# Tuning a minibinder against a YbjN domain protein

The target, a YbjN domain-containing protein from a Clostridiaceae bacterium: MDEVKLRELRDKVILRLEGFGIVITEADHPLINMFIEQQHQWILTEINHVSLPAELELVLVDRAAGSWMEMKFLTNSLPSFDLGALGAKTIRLGDTTVEIASSMTDAELARLIIGYLTTRGDDQWSAFRRLRW

The starting design, a 94-residue minibinder: SIIDVALEAGEFVKESPDGNPALYIVIMRQLVDILELLIKRQGITGDEDSEKVSKYKALAKKYKKKVDKNKKSDSPDNKADFLEMAEELEEIAQ

Modelled complex:
Amino acid sequence: MDEVKLRELRDKVILRLEGFGIVITEADHPLINMFIEQQHQWILTEINHVSLPAELELVLVDRAAGSWMEMKFLTNSLPSFDLGALGAKTIRLGDTTVEIASSMTDAELARLIIGYLTTRGDDQWSAFRRLRW
Amino acid sequence: SIIDVALEAGEFVKESPDGNPALYIVIMRQLVDILELLIKRQGITGDEDSEKVSKYKALAKKYKKKVDKNKKSDSPDNKADFLEMAEELEEIAQ
Repeated sequence: MDEVKLRELRDKVILRLEGFGIVITEADHPLINMFIEQQHQWILTEINHVSLPAELELVLVDRAAGSWMEMKFLTNSLPSFDLGALGAKTIRLGDTTVEIASSMTDAELARLIIGYLTTRGDDQWSAFRRLRW
Repeated sequence: SIIDVALEAGEFVKESPDGNPALYIVIMRQLVDILELLIKRQGITGDEDSEKVSKYKALAKKYKKKVDKNKKSDSPDNKADFLEMAEELEEIAQ
């Protein structure tokens, strides 16, 4: 993937993560880039394509954001986030709105978000899959 | 190249003043996943020559075994293994 496209996708990944209240700095950019490229190849393999359909671009962004977030969570490096301070009592995950329970820990919330993001597109592969010739 | 992007991520961790040693395991695992995807896609696209694909397969197998071992995340072996992997990948690119 060319540098211009990679930067464009990284900006979208950063915006997605910041929407959850996660602070992203330039130090995070190389790892985010790595997950974008890895998930790009993953999706192309799932749908048997040489190029990414435009309809799957946000799927790629979500899976890359989720992969980065999962790595940070598993290495105890995920920055704290406070969706309550943002005034949010709910979060929107695609077509689903999830209510943030007052007893939900940051770890439980992170697992919910990671689980949604890392499985984005799993129900869509067959709609985009090309037949092998 | 997606391999170059992953190697750049590893160089950033190496040069960081507070670099997290656990990240070397993550980067090597991602490189193995990338190599396995490139091998699988070669059967679809045919874009890589067969000798380079064979070298990627051997490298993926070698480092998959290393990253699947139960190593401590802060082991100095992780950095050394990453540096060895990076050198071998650069040799394949020649």

The site centered on a helical stretch of the target, running from hydrophobic Pro30, Leu31, Met34 and Phe35 through polar Glu37, Gln38 and Gln41 to Trp42 and Thr45. Target Met71, Thr75 and nearby loops flanked it. The binder faced this surface with its first two helices.

Every structure and binding effect here came from computer prediction, with nothing measured. Each design added substitutions to the current lead, initially the starting sequence, and was compared with it.

## V5L, R41N and I44Y

Binder Val5 rested on target Asn33, Met34 and Glu37, and Ile44 on target Asn48. Binder Arg41 hydrogen-bonded to target Gln41 and the backbone of Leu44 and His49.

With these substitutions, predicted binding was diminished, and no reliable pose emerged. Asparagine may be too short to replace arginine's bonds, though any of the three changes could be responsible.

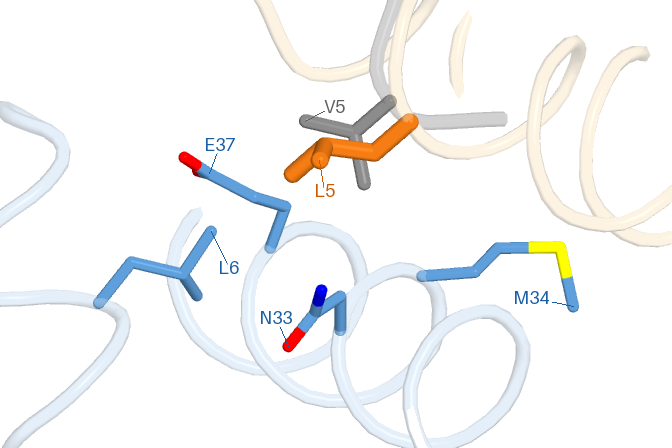
V5L near target Asn33, Met34 and Glu37, with the old side chain gray, the new one orange and target residues blue. Only one of the repeated predictions is pictured each time, with dashes for its possible hydrogen bonds; a bond that most other predictions lack is treated as absent in the text.

## V5K and L37Y

This design again changed Val5, along with binder Leu37, which lay against target Gln41, Trp42 and Thr45.

When the pair was modeled, the complex was destabilized and its arrangement became uncertain. A charge beside target Met34 or a bulky ring at position 37 might each disturb the packing.

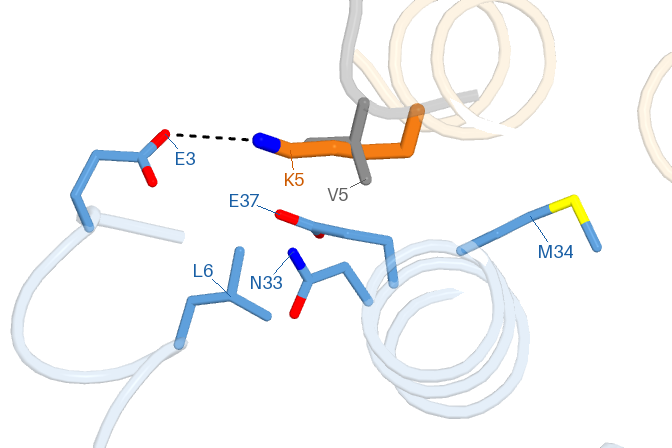
V5K near target Asn33, Met34 and Glu37.

## A9G and L37I

Binder Ala9 nestled against target Pro30, Leu31 and Met34, while Leu37 covered the patch around target Trp42.

The variant was predicted to lose affinity and could not be placed dependably. Glycine removes a methyl group and tends to loosen helices, a plausible cause, although the isoleucine's share was unknown.

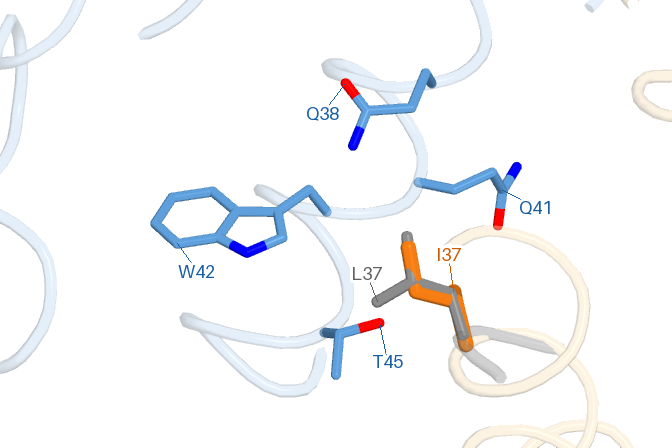
L37I among target Gln38, Gln41, Trp42 and Thr45.

## I2T, A9Q and K40Y

Alongside Ala9, this design replaced binder Ile2, which touched target Glu37 and Gln41, and binder Lys40, which touched target Thr45.

Binding appeared weaker in the model, with no convincing pose. Glutamine may have been too large and polar for Ala9's hydrophobic niche, but it was not tested alone.

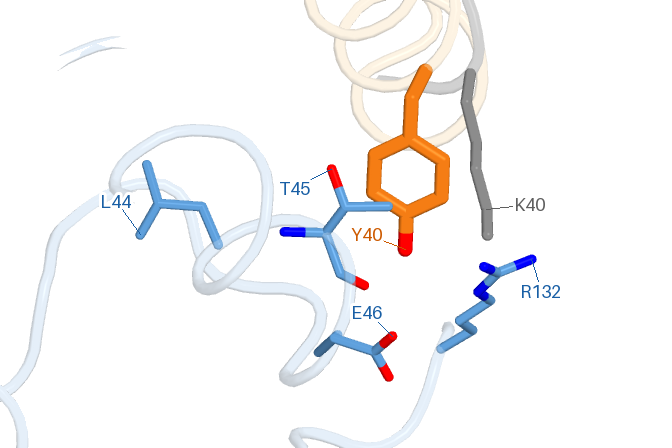
K40Y, overlaid on the lead's pose, near target Leu44, Thr45 and Glu46.

## F12Y, L37E and I44V

Binder Phe12 leaned on target Ala27 and Pro30. Leu37 met the Trp42 patch, and Ile44 reached target Asn48.

Modeling gave a less stable complex with no clear geometry. The other changes being conservative, the likeliest cost was burying glutamate's charge near target Trp42.

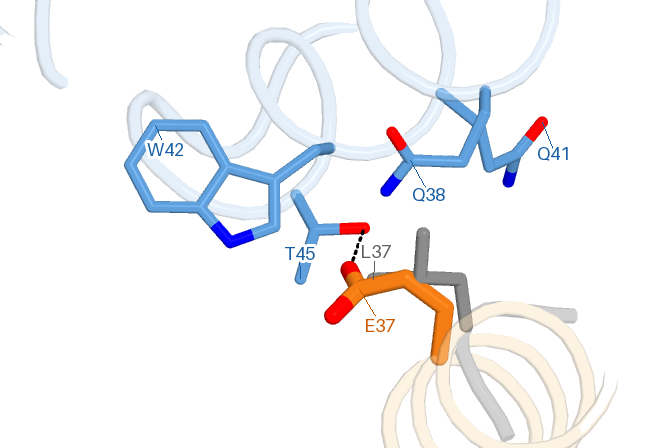
L37E beside target Gln41, Trp42 and Thr45.

## Q30M and I34Y

In the middle of the binder's second helix, Gln30 contacted target Met34 and Phe35, and Ile34 contacted target Gln38.

The variant was expected to keep roughly the lead's affinity and was not retained. Binder Met30 added target Gln38 to its partners and Tyr34 shifted to target Gln41, while Arg41 lost its packing against target Leu44. Gains and losses may have canceled.

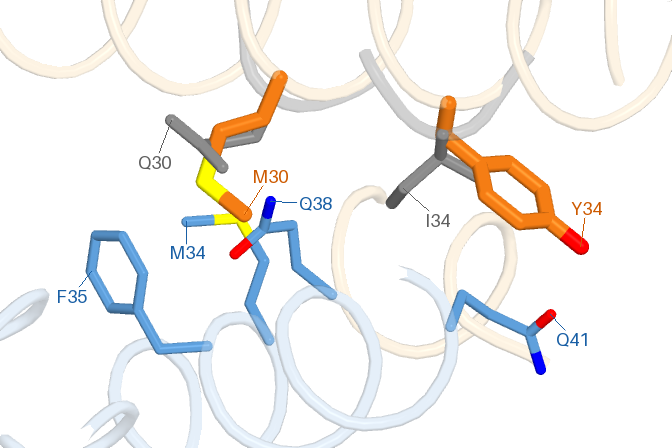
Q30M and I34Y with target Met34, Phe35, Gln38 and Gln41.

## A9S and R41L

These substitutions altered Ala9, beside target Leu31 and Met34, and Arg41, with its bonds to the target backbone.

In their presence, predicted binding fell and the binder found no settled position. Serine puts a hydroxyl into greasy surroundings and leucine's side chain cannot hydrogen-bond, so either could have hurt.

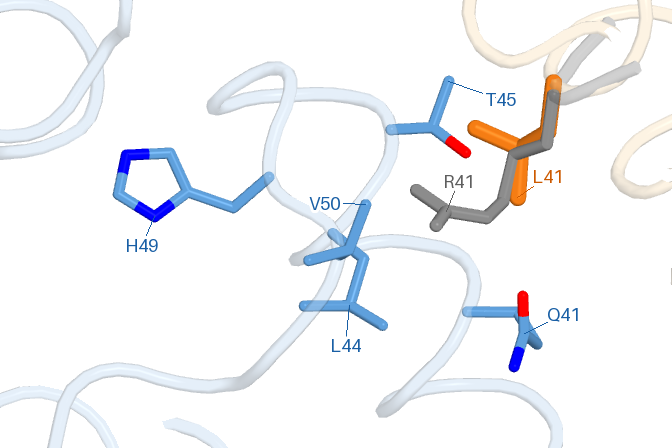
R41L, overlaid on the lead's pose, near target Gln41, Leu44 and His49.

## I2F, F12A and I34Q

Binder Ile2 lay on target Glu37 and Gln41, Phe12 on target Ala27 and Pro30, and Ile34 on target Gln38.

The modeled complex was stabilized, and this became the current lead. Binder Phe2 spread across target Met34, Glu37 and Gln38, Ala12 kept only target Pro30, and Gln34 met target Gln41. Binder Arg41 loosened its hold on target Leu44 and His49. A broader ring and a polar residue among the target's glutamines both make sense, but the credit could not be divided.

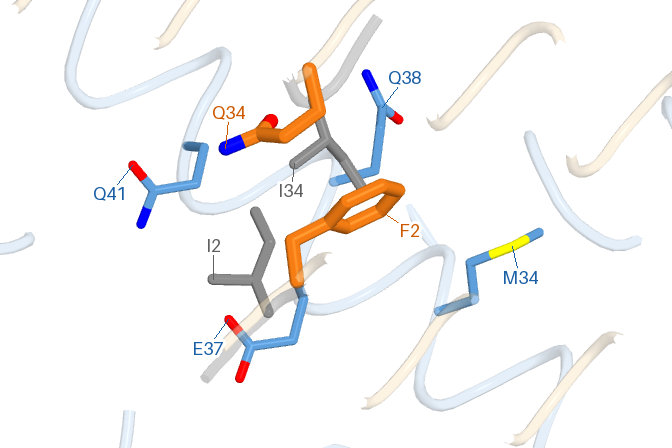
I2F and I34Q with target Met34, Glu37, Gln38 and Gln41.

## A22K and L23I

In the new lead, binder Ala22 touched target Thr75, and Leu23 touched target Met71 and Thr75.

Predicted affinity stayed about level, so the lead stood. Binder Lys22 only grazed Thr75, while Ile23 moved to target Leu31, perhaps trading one hydrophobic contact for another.

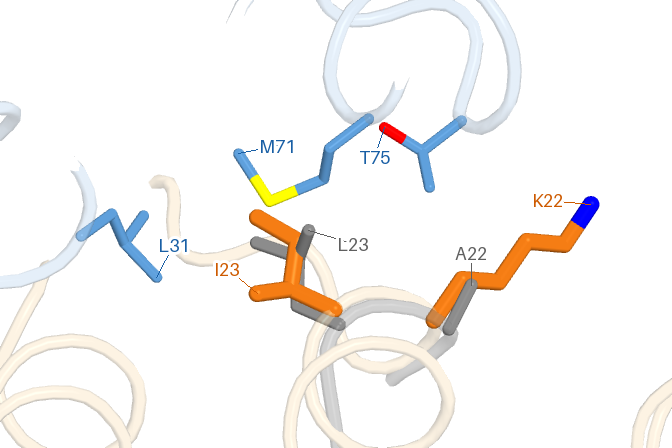
A22K and L23I near target Leu31, Met71 and Thr75.

## D68E

Asp68, in the binder's third helix, had no lasting contact with the target.

Computed binding appeared essentially unaffected, and the substitution was dropped. Glutamate made no steady contact either, as might be expected for a mild change away from the interface.

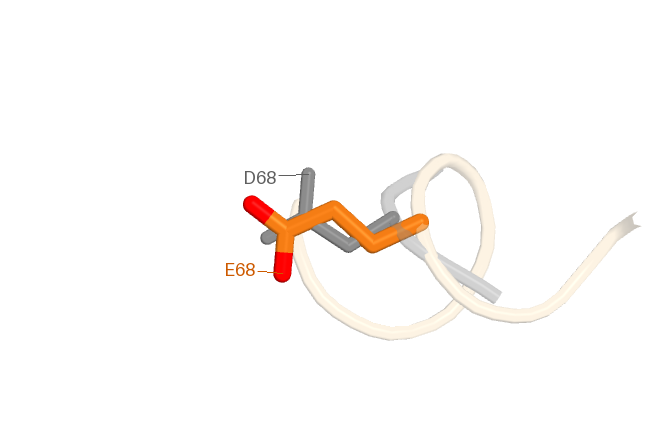
D68E, with no target residue close enough to draw.

## L23K

This design changed only binder Leu23, the partner of target Met71 and Thr75.

When L23K was modeled, the complex was severely destabilized and lacked a trustworthy pose. Lysine probably brought a charge into a spot suited to hydrophobic packing.

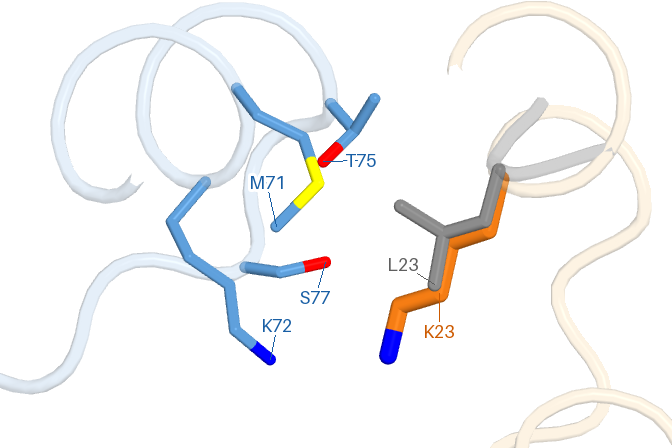
L23K, overlaid on the lead's pose, near target Met71, Lys72 and Thr75.

## R41L and S75P

Binder Arg41 now only brushed target Gln41, Leu44, Thr45, His49 and Val50. Ser75, in a binder loop, had no regular target partner.

The variant was predicted to lose affinity. Neither new residue held a contact, although binder Gln34 gained a hydrogen bond to target Gln41. Even a loosely engaged arginine may have mattered, or proline may have strained the loop.

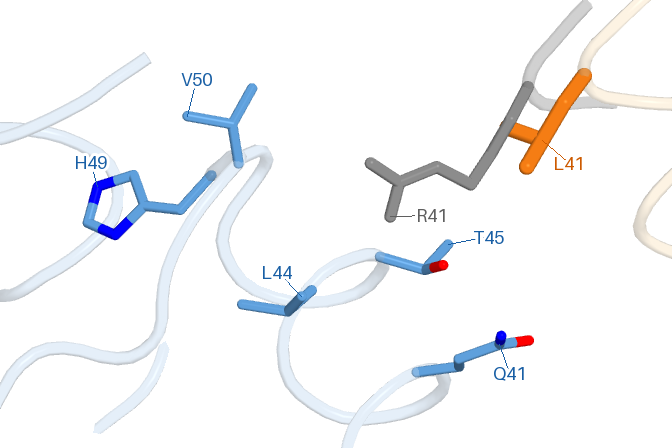
R41L near target Gln41, Leu44, Thr45 and His49.

## N20Q, K40N and R41M

Binder Asn20 hydrogen-bonded to the backbone of target Thr75, Lys40 rested on target Thr45, and Arg41 skimmed the surface nearby.

Predicted binding was diminished. Binder Gln20 barely reached target Thr75 and Ser77, Asn40 and Met41 lost touch with the target, and Gln30 left target Phe35. Both ends of the second helix seemed to have lost their footing.

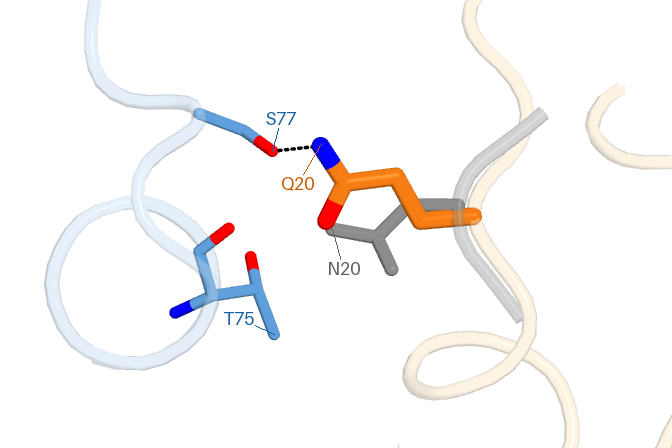
N20Q beside target Thr75 and Ser77.

## L37H

In the current lead, binder Leu37 packed only against target Thr45.

With histidine there, the modeled complex was less stable. Yet His37 touched target Trp42, Thr45 and Glu46, hydrogen-bonding to the last, and binder Gln34 bonded to the backbone of target Gln38. The contacts did not explain the loss, though burying a polar ring can cost more than its bonds repay.

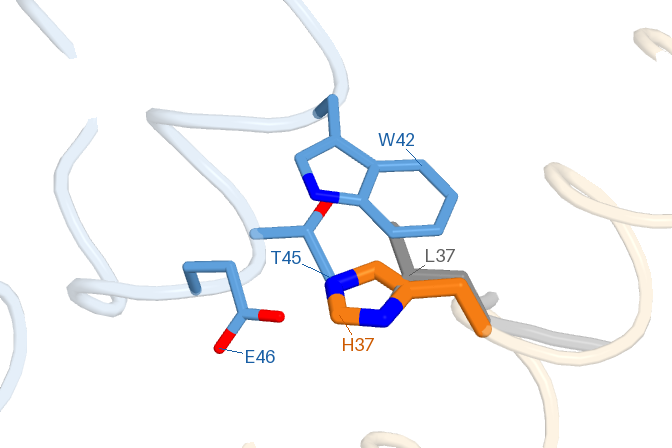
L37H with target Trp42, Thr45 and Glu46, the old binder overlaid on the new pose.

## A9W

Here binder Ala9, tucked against target Pro30, Leu31 and Met34, was changed on its own.

The variant was expected to bind more weakly, and no credible pose was found. Tryptophan likely needed more room than the niche offered.

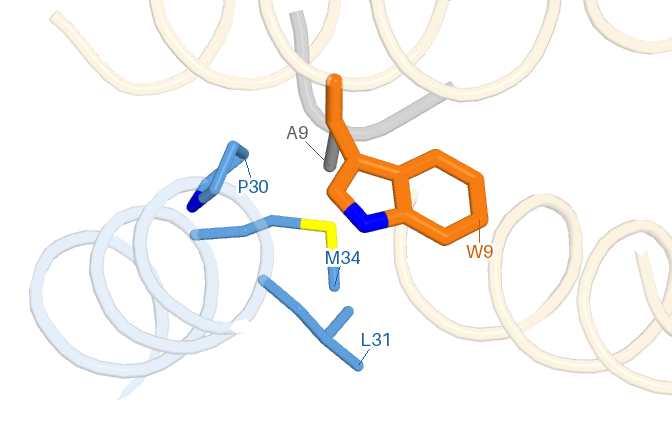
A9W against target Pro30, Leu31 and Met34.

## L23A

This substitution shortened binder Leu23, which bridged target Met71 and Thr75.

Binding appeared reduced in the prediction, and the binder's placement became doubtful. Together with L23K, this suggested that the position needed some hydrophobic bulk.

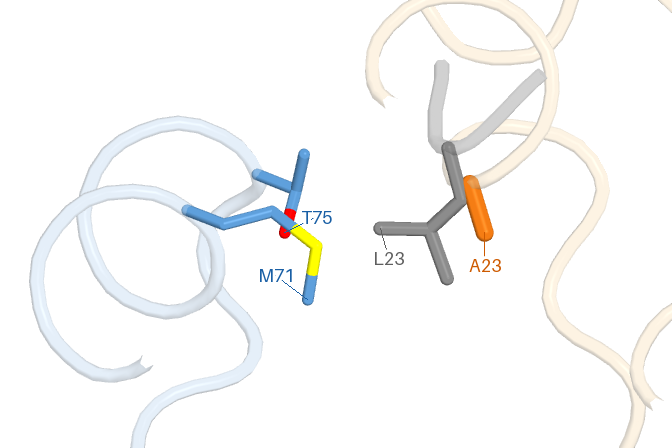
L23A near target Met71 and Thr75.

## I27F and L37I

Binder Ile27 sat on target Leu31 and Met34, and Leu37 on target Thr45.

When both were modeled, the complex was strongly stabilized, making this the current lead. Binder Phe27 kept the old partners and reached target Met71, while Ile37 settled against target Gln38, Gln41 and Trp42. Elsewhere, binder Gln30 hydrogen-bonded to target Gln38, Phe2 gained target Gln41, and Val26 gained target Thr75 as Leu23 slipped away from Met71 and Thr75.

Aromatic rings pack well against methionines, so Phe27 may have filled a gap, though neither substitution was isolated. L37I had earlier lost alongside A9G, which pointed to the glycine or the different background as the problem there.

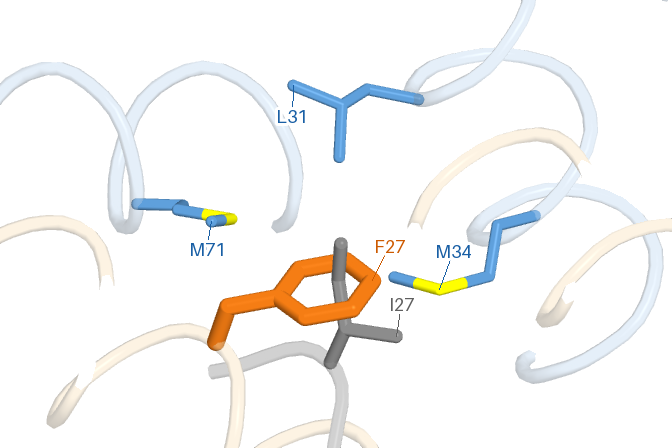
I27F among target Leu31, Met34 and Met71.

## A9M, L23I and I44L

Binder Ala9 now packed against target Leu31 and Met34. Leu23 just grazed target Met71 and Thr75, as Ile44 did target Thr45 and Asn48.

The variant was predicted to lose much of its affinity, with no dependable pose. Since L23I had been tolerated before, crowding by Met9 was the leading suspect, though an unproven one.

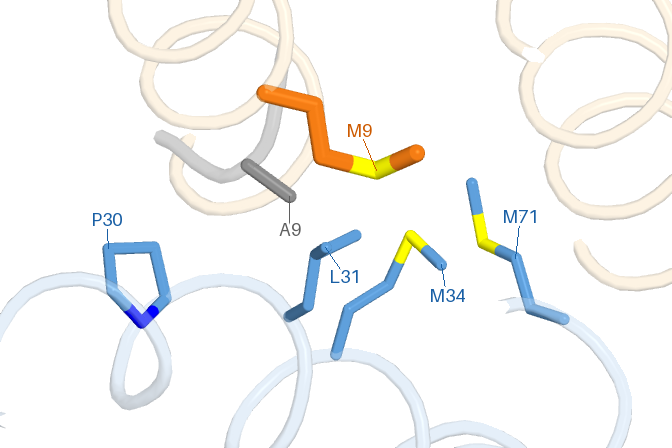
A9M, overlaid on the lead's pose, near target Pro30, Leu31 and Met34.

## D33K

Binder Asp33, in the second helix, made only glancing contact with target Gln38.

In the presence of D33K, predicted binding was greatly enhanced, and the substitution was kept. Lys33 packed against that glutamine, presumably helped by its longer chain. This alone seemed too little to explain the gain, and reversing the charge opposite an acidic target may have contributed.

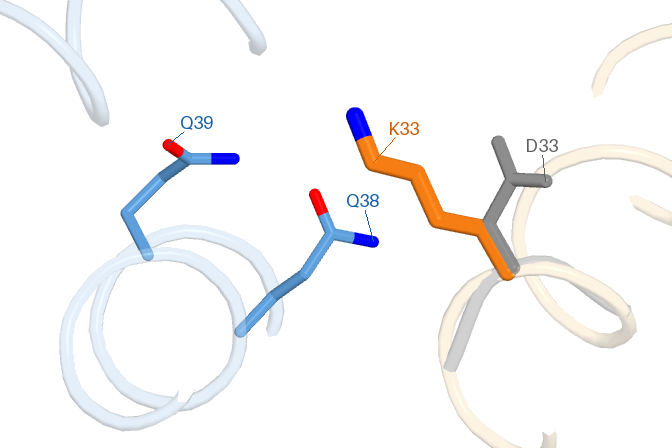
D33K beside target Gln38 and Gln39.

## What the predictions favor

The best design carried I2F, F12A, I27F, D33K, I34Q and L37I. It was predicted to bind far better than the start, with a confidently modeled interface.

Its sequence: SFIDVALEAGEAVKESPDGNPALYIVFMRQLVKQLEILIKRQGITGDEDSEKVSKYKALAKKYKKKVDKNKKSDSPDNKADFLEMAEELEEIAQ

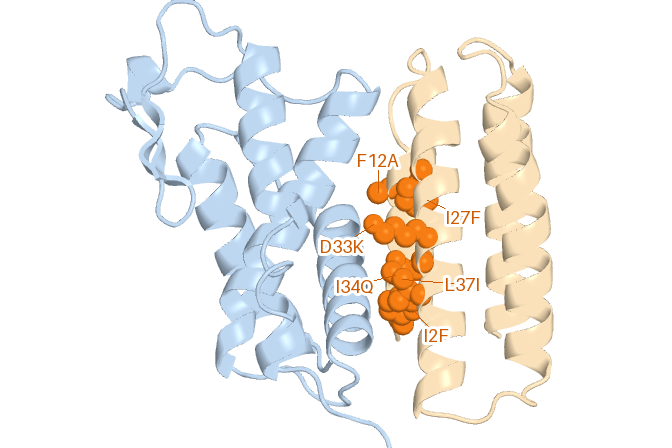
The final complex, with the target pale blue, the binder pale orange and side chains that differ from the start as orange spheres.

The predictions favor hydrophobic cover for target Leu31, Met34 and Met71, supplied by binder Val5, Ala6, Ala9 and the ring of Phe27. Position 9 appears to need alanine, since every design replacing it lost ground. Near target Thr75, position 23 suits a medium-sized hydrophobic residue rather than alanine or lysine.

Around target Gln38, the favored design combines hydrogen bonds from binder Gln30 and Gln34 with packing from Phe2, Lys33 and Ile37. The last also covers target Trp42, where designs placing histidine, glutamate or tyrosine fared worse.

At the edges, the predictions favor keeping two polar anchors, although neither was changed alone. In the final model, binder Asn20 bonded to target Thr75 and Ser77, and Arg41 again bonded to target Gln41 and the backbone of Leu44 and His49. The changes to avoid are those that crowd the niche at position 9, put charge into the hydrophobic patches or remove these anchors.